Any binder for this site on an NH2-acetyltransferase from the Terrabacteria group faces a mixed surface, where nonpolar and charged side chains lie close together across helix, strand and loop. Burying nonpolar groups is generally favorable, whereas taking water away from polar ones carries a cost unless they find new partners.

Target sequence: MTQDAQVINNEAKNRYEIRLNGQVVGRADYQLEGDTLIFTHTEVEEGHEGQGLGSELVGVALDDARTQGLQVVPACPFVAAFIREHPEYADLVPQEGEGGF

Starting nanobody (VHH) sequence: EVQVVESGGGLVQPGGSLRLSCAASGFSSNSVIYAIGWYRQAPGNQHERVAIIDIFGITEYPDSVKGRFTISRDNAKNTGYLQMNSLKSEDTAVYYCATRWILPGGRIEDYWGQGTQVTVSS

Here is the predicted structure of the unmutated complex.
């Protein structure tokens, strides 16, 4: 982790941000519905792709969601793929009852 | 009003192909499709699930259709698809699309279409 990389929850803008030197270089947008955090868009700014910043951003956001007791809906492809690669977060996603549809 | 509507059924010869579509409309912008499944029912038979795709993109098929049927989804359009290849007479059935949704407040609800007839006959 670089000295200046920091992930914060910007509640005023409904997004998690990853910042370098105080500058937002990536975001994970969400909608909060009751106790459910719906991730709708994830983006890393041009010039910063391919450095693991998106994975760090999402990993911290999901850890934070767990700490807050929130469920997570991966409505954007990046978060869905991240959870597929990191199945320890799959329990955050609302589950169908036994018997399924 | 919320709707789930299938299309793409019809009459096809054995060995042929069809592509079914499942379009969802009328849902609020903060509703999310958790899963899309395709079911079929022939006269005198129980419903059989022939494909499911979940929110992670993971798919599942029974052995009866594996390798011949492919489910996909287009989340931007709230639409699912079933590509059916190498069709056989035993595939003749009414095909239903089922969608499981996460609605505002985290509620889980299921919506089914009315069905579309697929007939495989020489």
């Amino acid at each position: 982790m670089t000295q200046d990389a920091q992930v914060i929850n910007n509640e005023a803008k409904n997004r998690y941000e990853i910042r370098l030197n105080g500058q937002v270089v990536g975001r994970a947008d969400y909608q909060l519905e009751g106790d459910t955090l719906i991730f709708t868009h994830t983006e890393v700014e041009e010039g910063h792709e391919g450095q693991g910043l998106g994975s760090e951003l999402v990993g911290v956001a999901l850890d934070d969601a767990r700490t807050q007791g929130l469920q997570v809906v991966p409505a954007c492809p990046f978060v869905a793929a991240f959870i597929r690669e990191h199945p320890e977060y799959a329990d955050l996603v609302p589950q169908e009852g036994e018997g399924g549809f | 009003e919320v709707q789930v509507v299938e299309s793409g059924g019809g009459l096809v010869q054995p060995g042929g192909s069809l592509r079914l579509s499942c379009a969802a409309s009328g849902f609020s912008s903060n509703s999310v499709i958790y899963a899309i499944g395709w079911y079929r029912q022939a006269p005198g038979n129980q419903h059989e699930r022939v494909a499911i795709i979940d929110i992670f993109g993971i798919t599942e098929y029974p052995d009866s259709v594996k390798g011949r049927f492919t489910i996909s989804r287009d989340n931007a359009k709230n639409t699912g698809y079933l590509q059916m290849n190498s069709l056989k007479s035993e595939d003749t059935a009414v095909y239903y699309c089922a969608t499981r949704w996460i609605l505002p407040g985290g509620r889980i609800e299921d919506y089914w279409g009315q069905g579309t007839q697929v007939t495989v006959s020489s």

All structures and binding outcomes here are computed predictions, not assay measurements. Residues are numbered sequentially along each chain, not by an antibody scheme. Every mutation is in the binder, and each mutant is built from and compared with the baseline, the best design so far. The first baseline is the starting nanobody, which has no reliably modelled position on the target.

## Mutant 1

Tyr34→Asn in CDR1 is evaluated with Arg100→Lys in CDR3, and the predicted verdict is neutral. One mutation replaces an aromatic ring with a small amide, and the other preserves a positive charge. Neither design settles into a dependable pose, so contacts cannot be compared. The baseline stands.

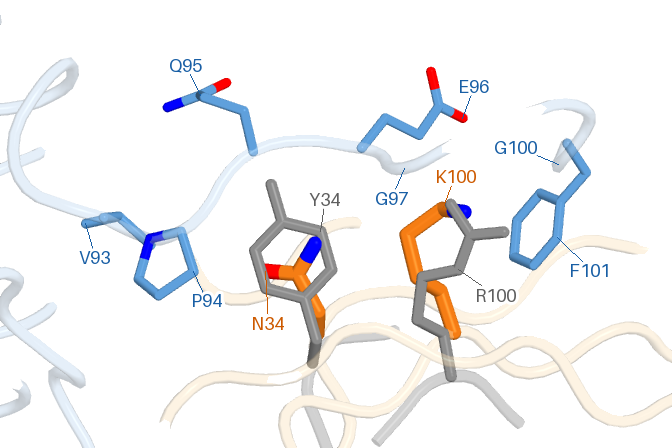
Tyr34→Asn and Arg100→Lys, with old side chains in gray, new ones in orange, and target residues including Pro94, Glu96 and Phe101 in blue. These views use one predicted model apiece and draw its polar contacts as dashes; only those that persist from model to model count as bonds in the text.

## Mutant 2

With Phe56→Leu in CDR2 and Ile102→Phe in CDR3, predicted binding strength is higher than for the baseline. A defined complex now appears. Leu56 rests against the target's helical Ala80, Ile83 and Arg84, and its backbone hydrogen-bonds to that arginine. Phe102 covers the target's strand residues Thr36, Ile38 and Val73. A broad ring plausibly suits this largely nonpolar surface, although the comparison cannot divide the credit. Both mutations are carried forward.

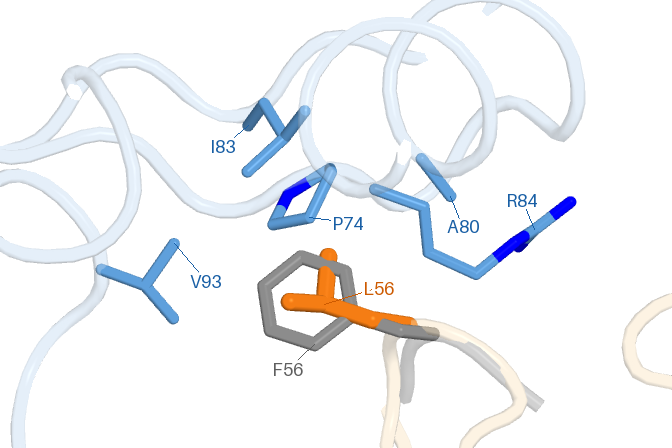
Phe56→Leu with target Pro74, Ala80, Ile83, Arg84 and Val93.

## Mutant 3

After Ile58→Gly in CDR2 and Phe102→Leu and Ile108→Ser in CDR3, modelled binding deteriorates sharply. In the baseline, Ile58 and Ile108 only graze target Arg84 and Glu96, respectively, while Phe102 lies against the strands. All three replacements remove nonpolar bulk, which may be why no reliable pose survives. None is retained.

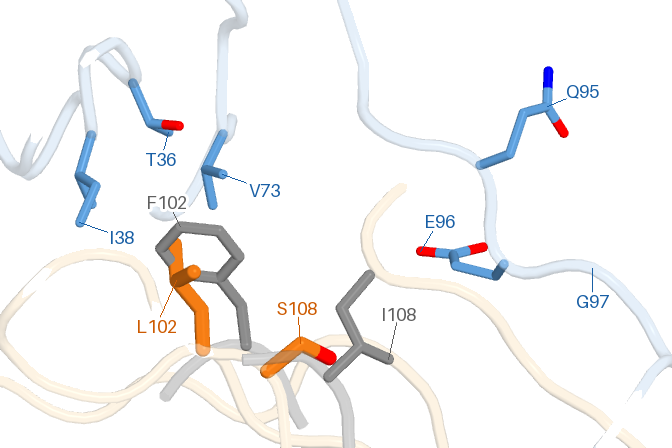
Phe102→Leu and Ile108→Ser with target residues including Thr36, Ile38, Val73 and Glu96.

## Mutant 4

For Leu56→Glu with Arg100→Met, the computed verdict is a large loss. The mutant cannot be placed with confidence. Glutamate would bring a charge to target Ala80 and Ile83, where leucine offers hydrocarbon. Methionine removes the charge of Arg100, which lies against target Glu96 and Phe101. Either could be costly, and the baseline remains mutant 2.

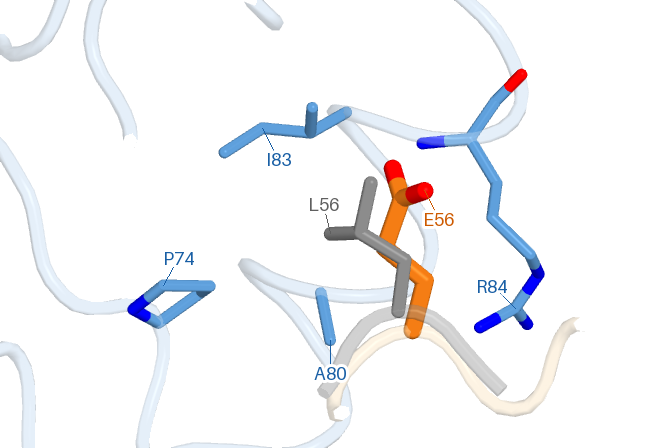
Leu56→Glu, laid onto the baseline's pose, with target Pro74, Ala80, Ile83 and Arg84.

## Mutant 5

The CDR3 mutant Asp110→Tyr is expected to bind more weakly than the baseline. Asp110 contacts Phe101, the target's last residue, whereas the tyrosine mutant has no well-defined pose. This lone mutation shows that an aromatic neighbor is no guarantee that another ring will help. Extra bulk or the lost charge may be responsible, and aspartate stays.

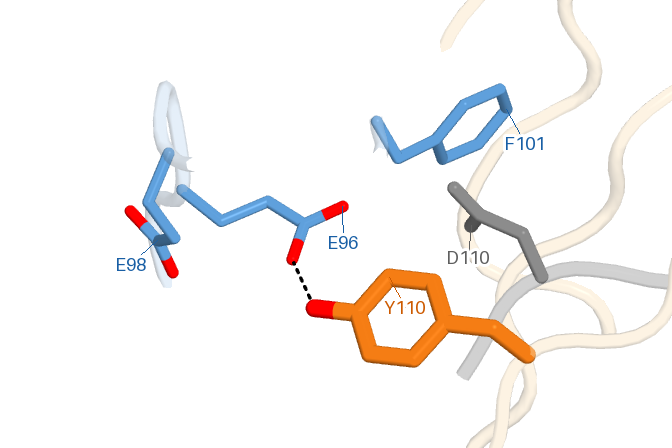
Asp110→Tyr with target Glu96, Glu98 and Phe101.

## Mutant 6

Following Leu56→Phe in CDR2 and Pro104→Tyr and Ile108→Ser in CDR3, predicted binding falls steeply. Beforehand, Leu56 sits on the target helix, while Pro104 and Ile108 brush target Glu33 and Glu96, respectively. Afterward, the pose is uncertain. Proline restricts the backbone, so its removal could loosen CDR3 despite its light contact, but the three effects are inseparable. The baseline is unchanged.

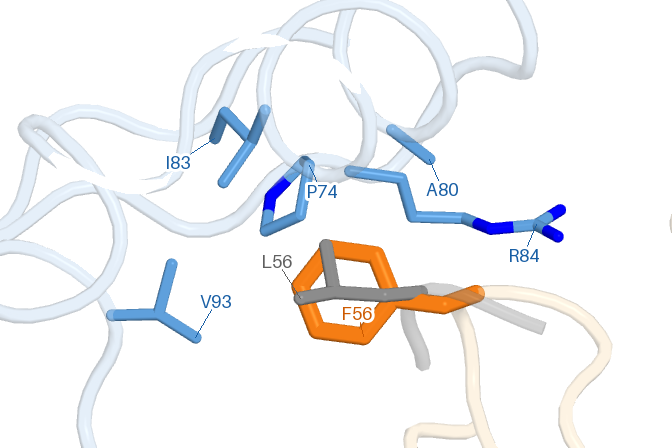
Leu56→Phe with target Pro74, Ala80, Ile83, Arg84 and Val93.

## Mutant 7

Tyr34→Leu and Ile36→Val in CDR1 are evaluated with Leu56→Phe, and the predicted verdict is a gain. Tyr34 presses against target Val73 and Pro94, which Leu34 only skims, and binder residue 36 stays marginally in contact with target Phe101. Phe56 meets target Ala80, Ile83 and Val93 and keeps the backbone hydrogen bond to Arg84.

Elsewhere, binder Phe102 and Ile108 both gain contact with target Pro94, while framework Arg49 loses its hydrogen bond to the target's Phe101 backbone. A smaller residue 34 may let CDR3 settle closer. All three mutations enter the new baseline, though each need not be beneficial.

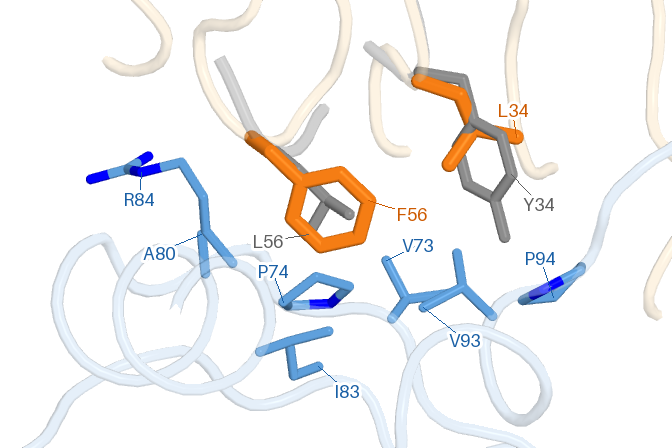
Tyr34→Leu and Leu56→Phe with target residues including Val73, Ala80, Ile83 and Pro94.

## Mutant 8

With Ser29→Asp in CDR1, Ile52→Ala in CDR2 and Ala98→Tyr in CDR3, computed binding strength is below the baseline's. Binder residue 29 makes no persistent contact in either form, and residue 52 still touches target Phe101. Tyr98 extends alanine's contact with target Phe101 to Gly99 and Gly100, hydrogen-bonding to the latter's backbone. However, binder Asp110 loses contact with Phe101. The added interactions may not repay a disturbed fit around that ring, and the mutant is set aside.

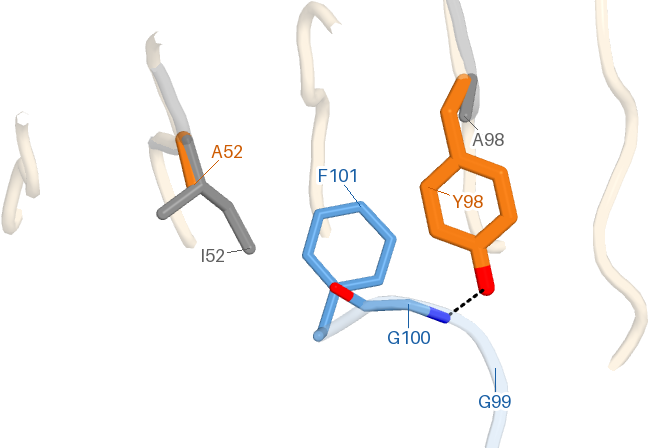
Ala98→Tyr and Ile52→Ala with target Gly99, Gly100 and Phe101.

## Mutant 9

After Val32→Trp in CDR1 and Arg100→Thr, modelled binding worsens greatly. Trp32 keeps valine's contacts with target Val73 and Ala75 and also reaches Ile38. Thr100 lies against target Glu96 and lacks arginine's contact with Phe101. Losing a long cationic side chain beside an aromatic ring is a plausible cause, as is crowding by tryptophan. Mutant 7 remains the baseline.

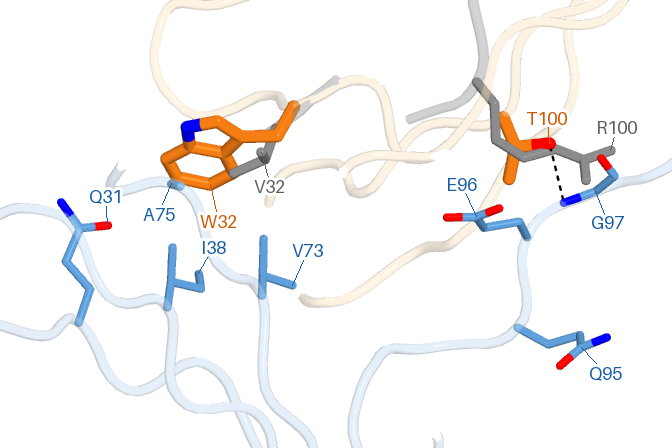
Val32→Trp and Arg100→Thr with target residues including Ile38, Val73, Ala75 and Glu96.

## Mutant 10

For Val36→Leu with Ile108→Arg, the computed verdict is a loss. Binder residue 36 still scarcely reaches target Phe101. Ile108 lies along Pro94, Glu96 and Gly97 of the target's terminal loop, and arginine exchanges this packing for a hydrogen bond to the Gln95 backbone. Such a bond competes with water and may be worth less than the packing it replaces. Neither mutation is kept.

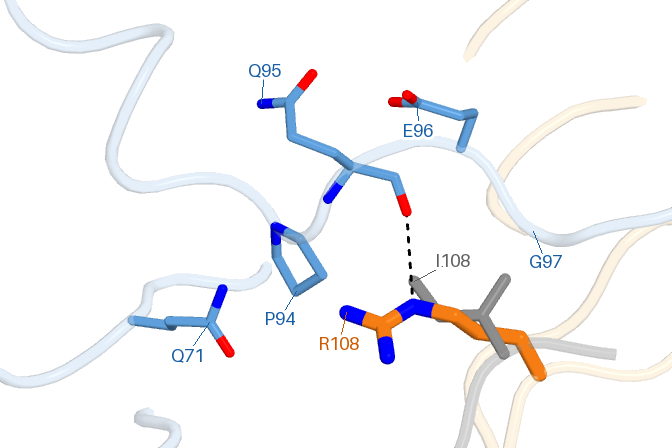
Ile108→Arg with target residues including Pro94, Gln95, Glu96 and Gly97.

## Mutant 11

Combining Leu34→Val and Gly37→Ser in CDR1 with Ile108→Thr gives a predicted binding strength far below the baseline's. No trustworthy pose remains to explain the drop. Valine shortens a side chain that only just reaches target Val73 and Pro94, serine adds bulk where glycine grazes target Phe101, and threonine makes residue 108 smaller and more polar. Any could contribute, and the baseline holds.

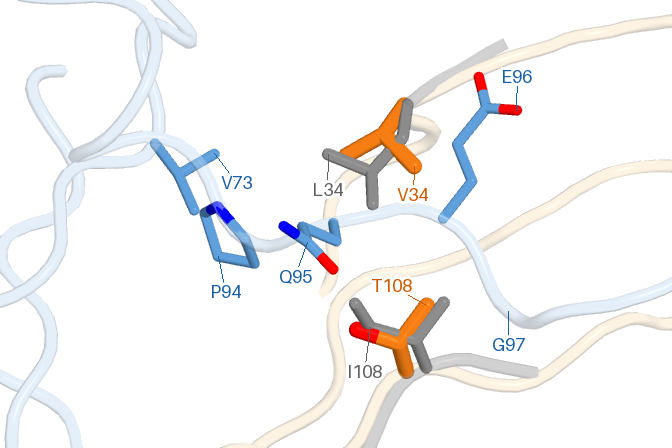
Ile108→Thr and Leu34→Val with target residues including Val73, Pro94 and Glu96.

## Mutant 12

With Asn30→Leu and Val36→Met in CDR1, plus Ile108→Arg, modelled binding deteriorates. Leu30 touches target Gln31 but cannot make asparagine's hydrogen bond to target Glu33. Met36 remains at the fringe of target Phe101, which binder Tyr39 now contacts. Arg108 keeps target Pro94 and bonds to the Gln95 backbone, but gives up Glu96 and Gly97. The forfeited interactions may outweigh the new ones, and the mutations are dropped.

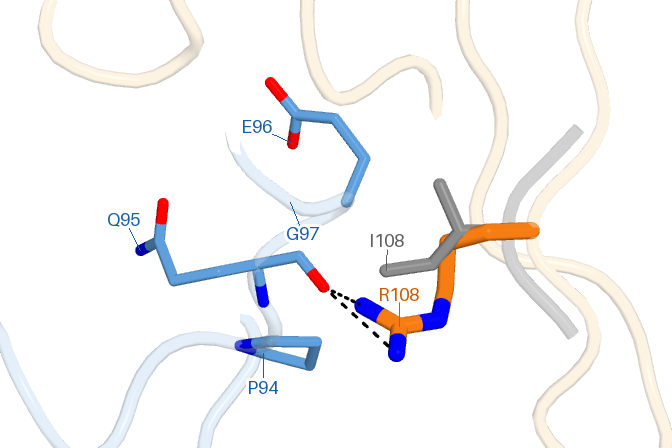
Ile108→Arg with target Pro94, Gln95, Glu96 and Gly97.

## Mutant 13

Phe56→Tyr is evaluated with Ile108→Asn, and the predicted verdict is a heavy loss. Tyr56 holds target Ala80 and Ile83 but loses Val93 and the backbone hydrogen bond to Arg84. Asn108 merely brushes target Pro94, Gln95 and Glu96, and binder Gly105 loses its backbone hydrogen bond to target Glu33. Adding polar groups to these packing side chains may unsettle both CDR2 and CDR3. The baseline is retained.

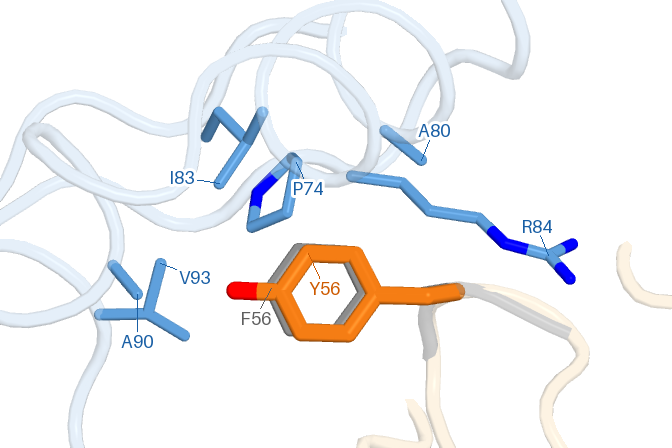
Phe56→Tyr with target residues including Ala80, Ile83, Arg84 and Val93.

## Mutant 14

For Leu34→Tyr with Ile108→Arg, expected binding strength is much lower than for the baseline. Tyr34 sits against target Val73 and Val93. Arg108 contacts target Glu96 and bonds to the Gln95 backbone, but leaves Pro94 and Gly97. Binder Phe102 also loses target Glu33 and Pro94. The drop exceeds those of the other Arg108 mutants, suggesting that tyrosine hinders CDR3 packing, although the accompanying mutations differ. Neither change is adopted.

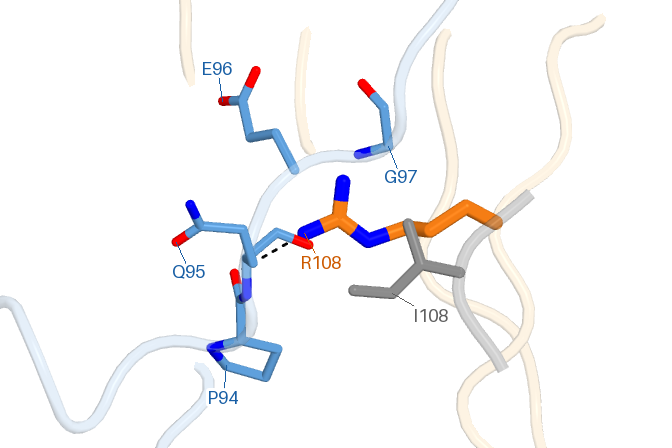
Ile108→Arg alongside target Pro94, Gln95, Glu96 and Gly97.

## Mutant 15

After Phe56→Leu alone, predicted binding improves. Leucine gives up target Val93 but preserves contact with Ala80 and Ile83 and the backbone hydrogen bond to Arg84. Binder Leu34 now rests fully on target Val73 and binder Arg100 reaches target Gly97, while Ile108 leaves target Pro94. The benefit belongs to leucine, perhaps because a compact side chain on the helix lets other loops seat better. This mutant becomes the baseline.

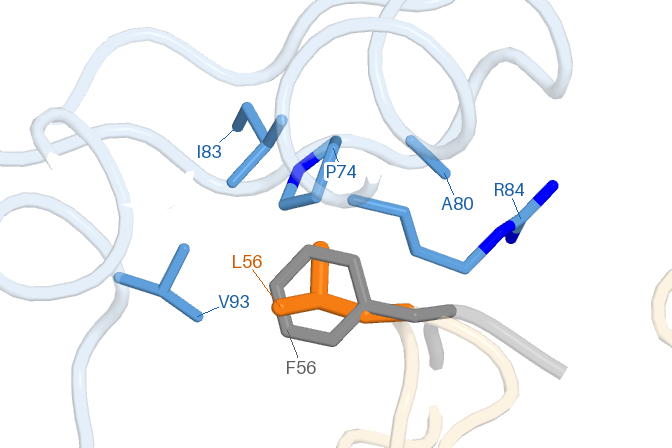
Phe56→Leu alongside target Pro74, Ala80, Ile83, Arg84 and Val93.

## Mutant 16

For Ile108→Leu, the computed verdict is neutral. The side chain's contact shifts from target Glu96 to Pro94, and binder Arg100 loses target Gly97. The isomers share size and nonpolar character, which may matter more here than their branching. Isoleucine stays.

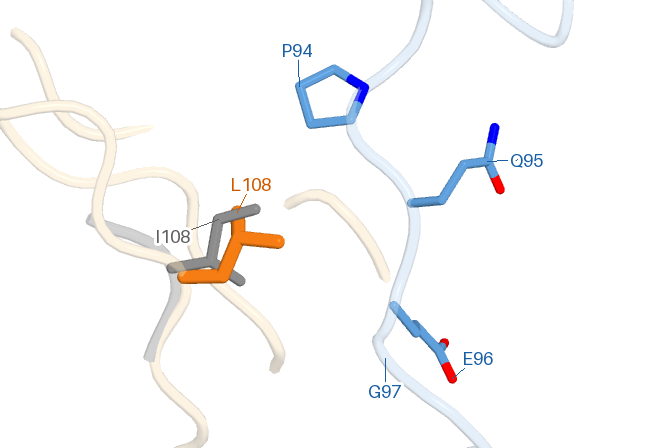
Ile108→Leu with target Pro94, Gln95, Glu96 and Gly97.

## The resulting design

The best design overall is mutant 15, which is predicted to bind far better than the start and has a confidently modelled interface. It carries Tyr34→Leu, Ile36→Val, Phe56→Leu and Ile102→Phe.

Final sequence: EVQVVESGGGLVQPGGSLRLSCAASGFSSNSVILAVGWYRQAPGNQHERVAIIDILGITEYPDSVKGRFTISRDNAKNTGYLQMNSLKSEDTAVYYCATRWFLPGGRIEDYWGQGTQVTVSS

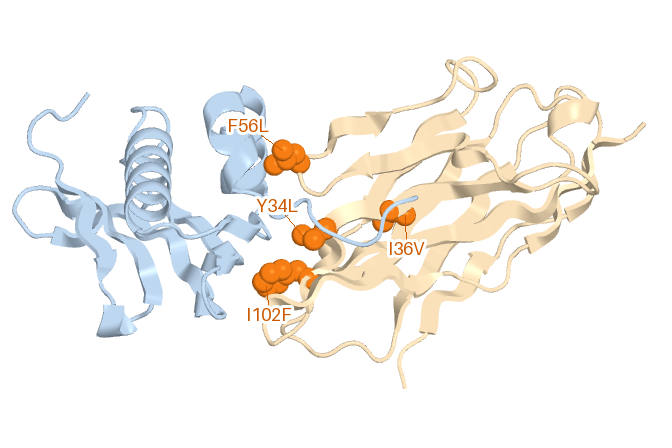
The whole final complex, with the target in pale blue, the binder in pale orange and side chains that differ from the start as orange spheres.

## What the predictions favor

On the target helix, the predictions favor a compact nonpolar residue at binder position 56, covering Ala80 and Ile83 with its backbone bonded to Arg84. Leucine outranks phenylalanine in a direct comparison.

On the strands, they favor an aromatic ring at binder position 102, spanning target Glu33, Thr36, Ile38 and Val73 and reaching the loop residue Pro94, although no mutant isolates its contribution. Modest aliphatic residues fill in nearby: binder Val32 and Leu34 meet target Val73, and binder Ile55 meets target Pro74. Leu34 and Val36 are supported as a pair, since they alone separate mutant 15 from mutant 2. The binder's Gly105 backbone bonds to target Glu33.

At the terminal loop, target Phe101 is surrounded by binder Ala35, Ile52, Ala98, Arg100 and Asp110, with Arg49 bonding to its backbone. Arg100 also bonds to the target's Glu98 backbone. The predictions favor preserving this arrangement, together with isoleucine or leucine at binder position 108.

The clearest change to avoid is Asp110→Tyr. Glutamate or tyrosine at binder position 56, polar or charged residues at 108, and large rings at 32 or 98 appear only in mutants with weaker predicted binding, though always alongside other mutations. An added hydrogen bond or a bigger side chain does not by itself signal improvement when existing packing is lost.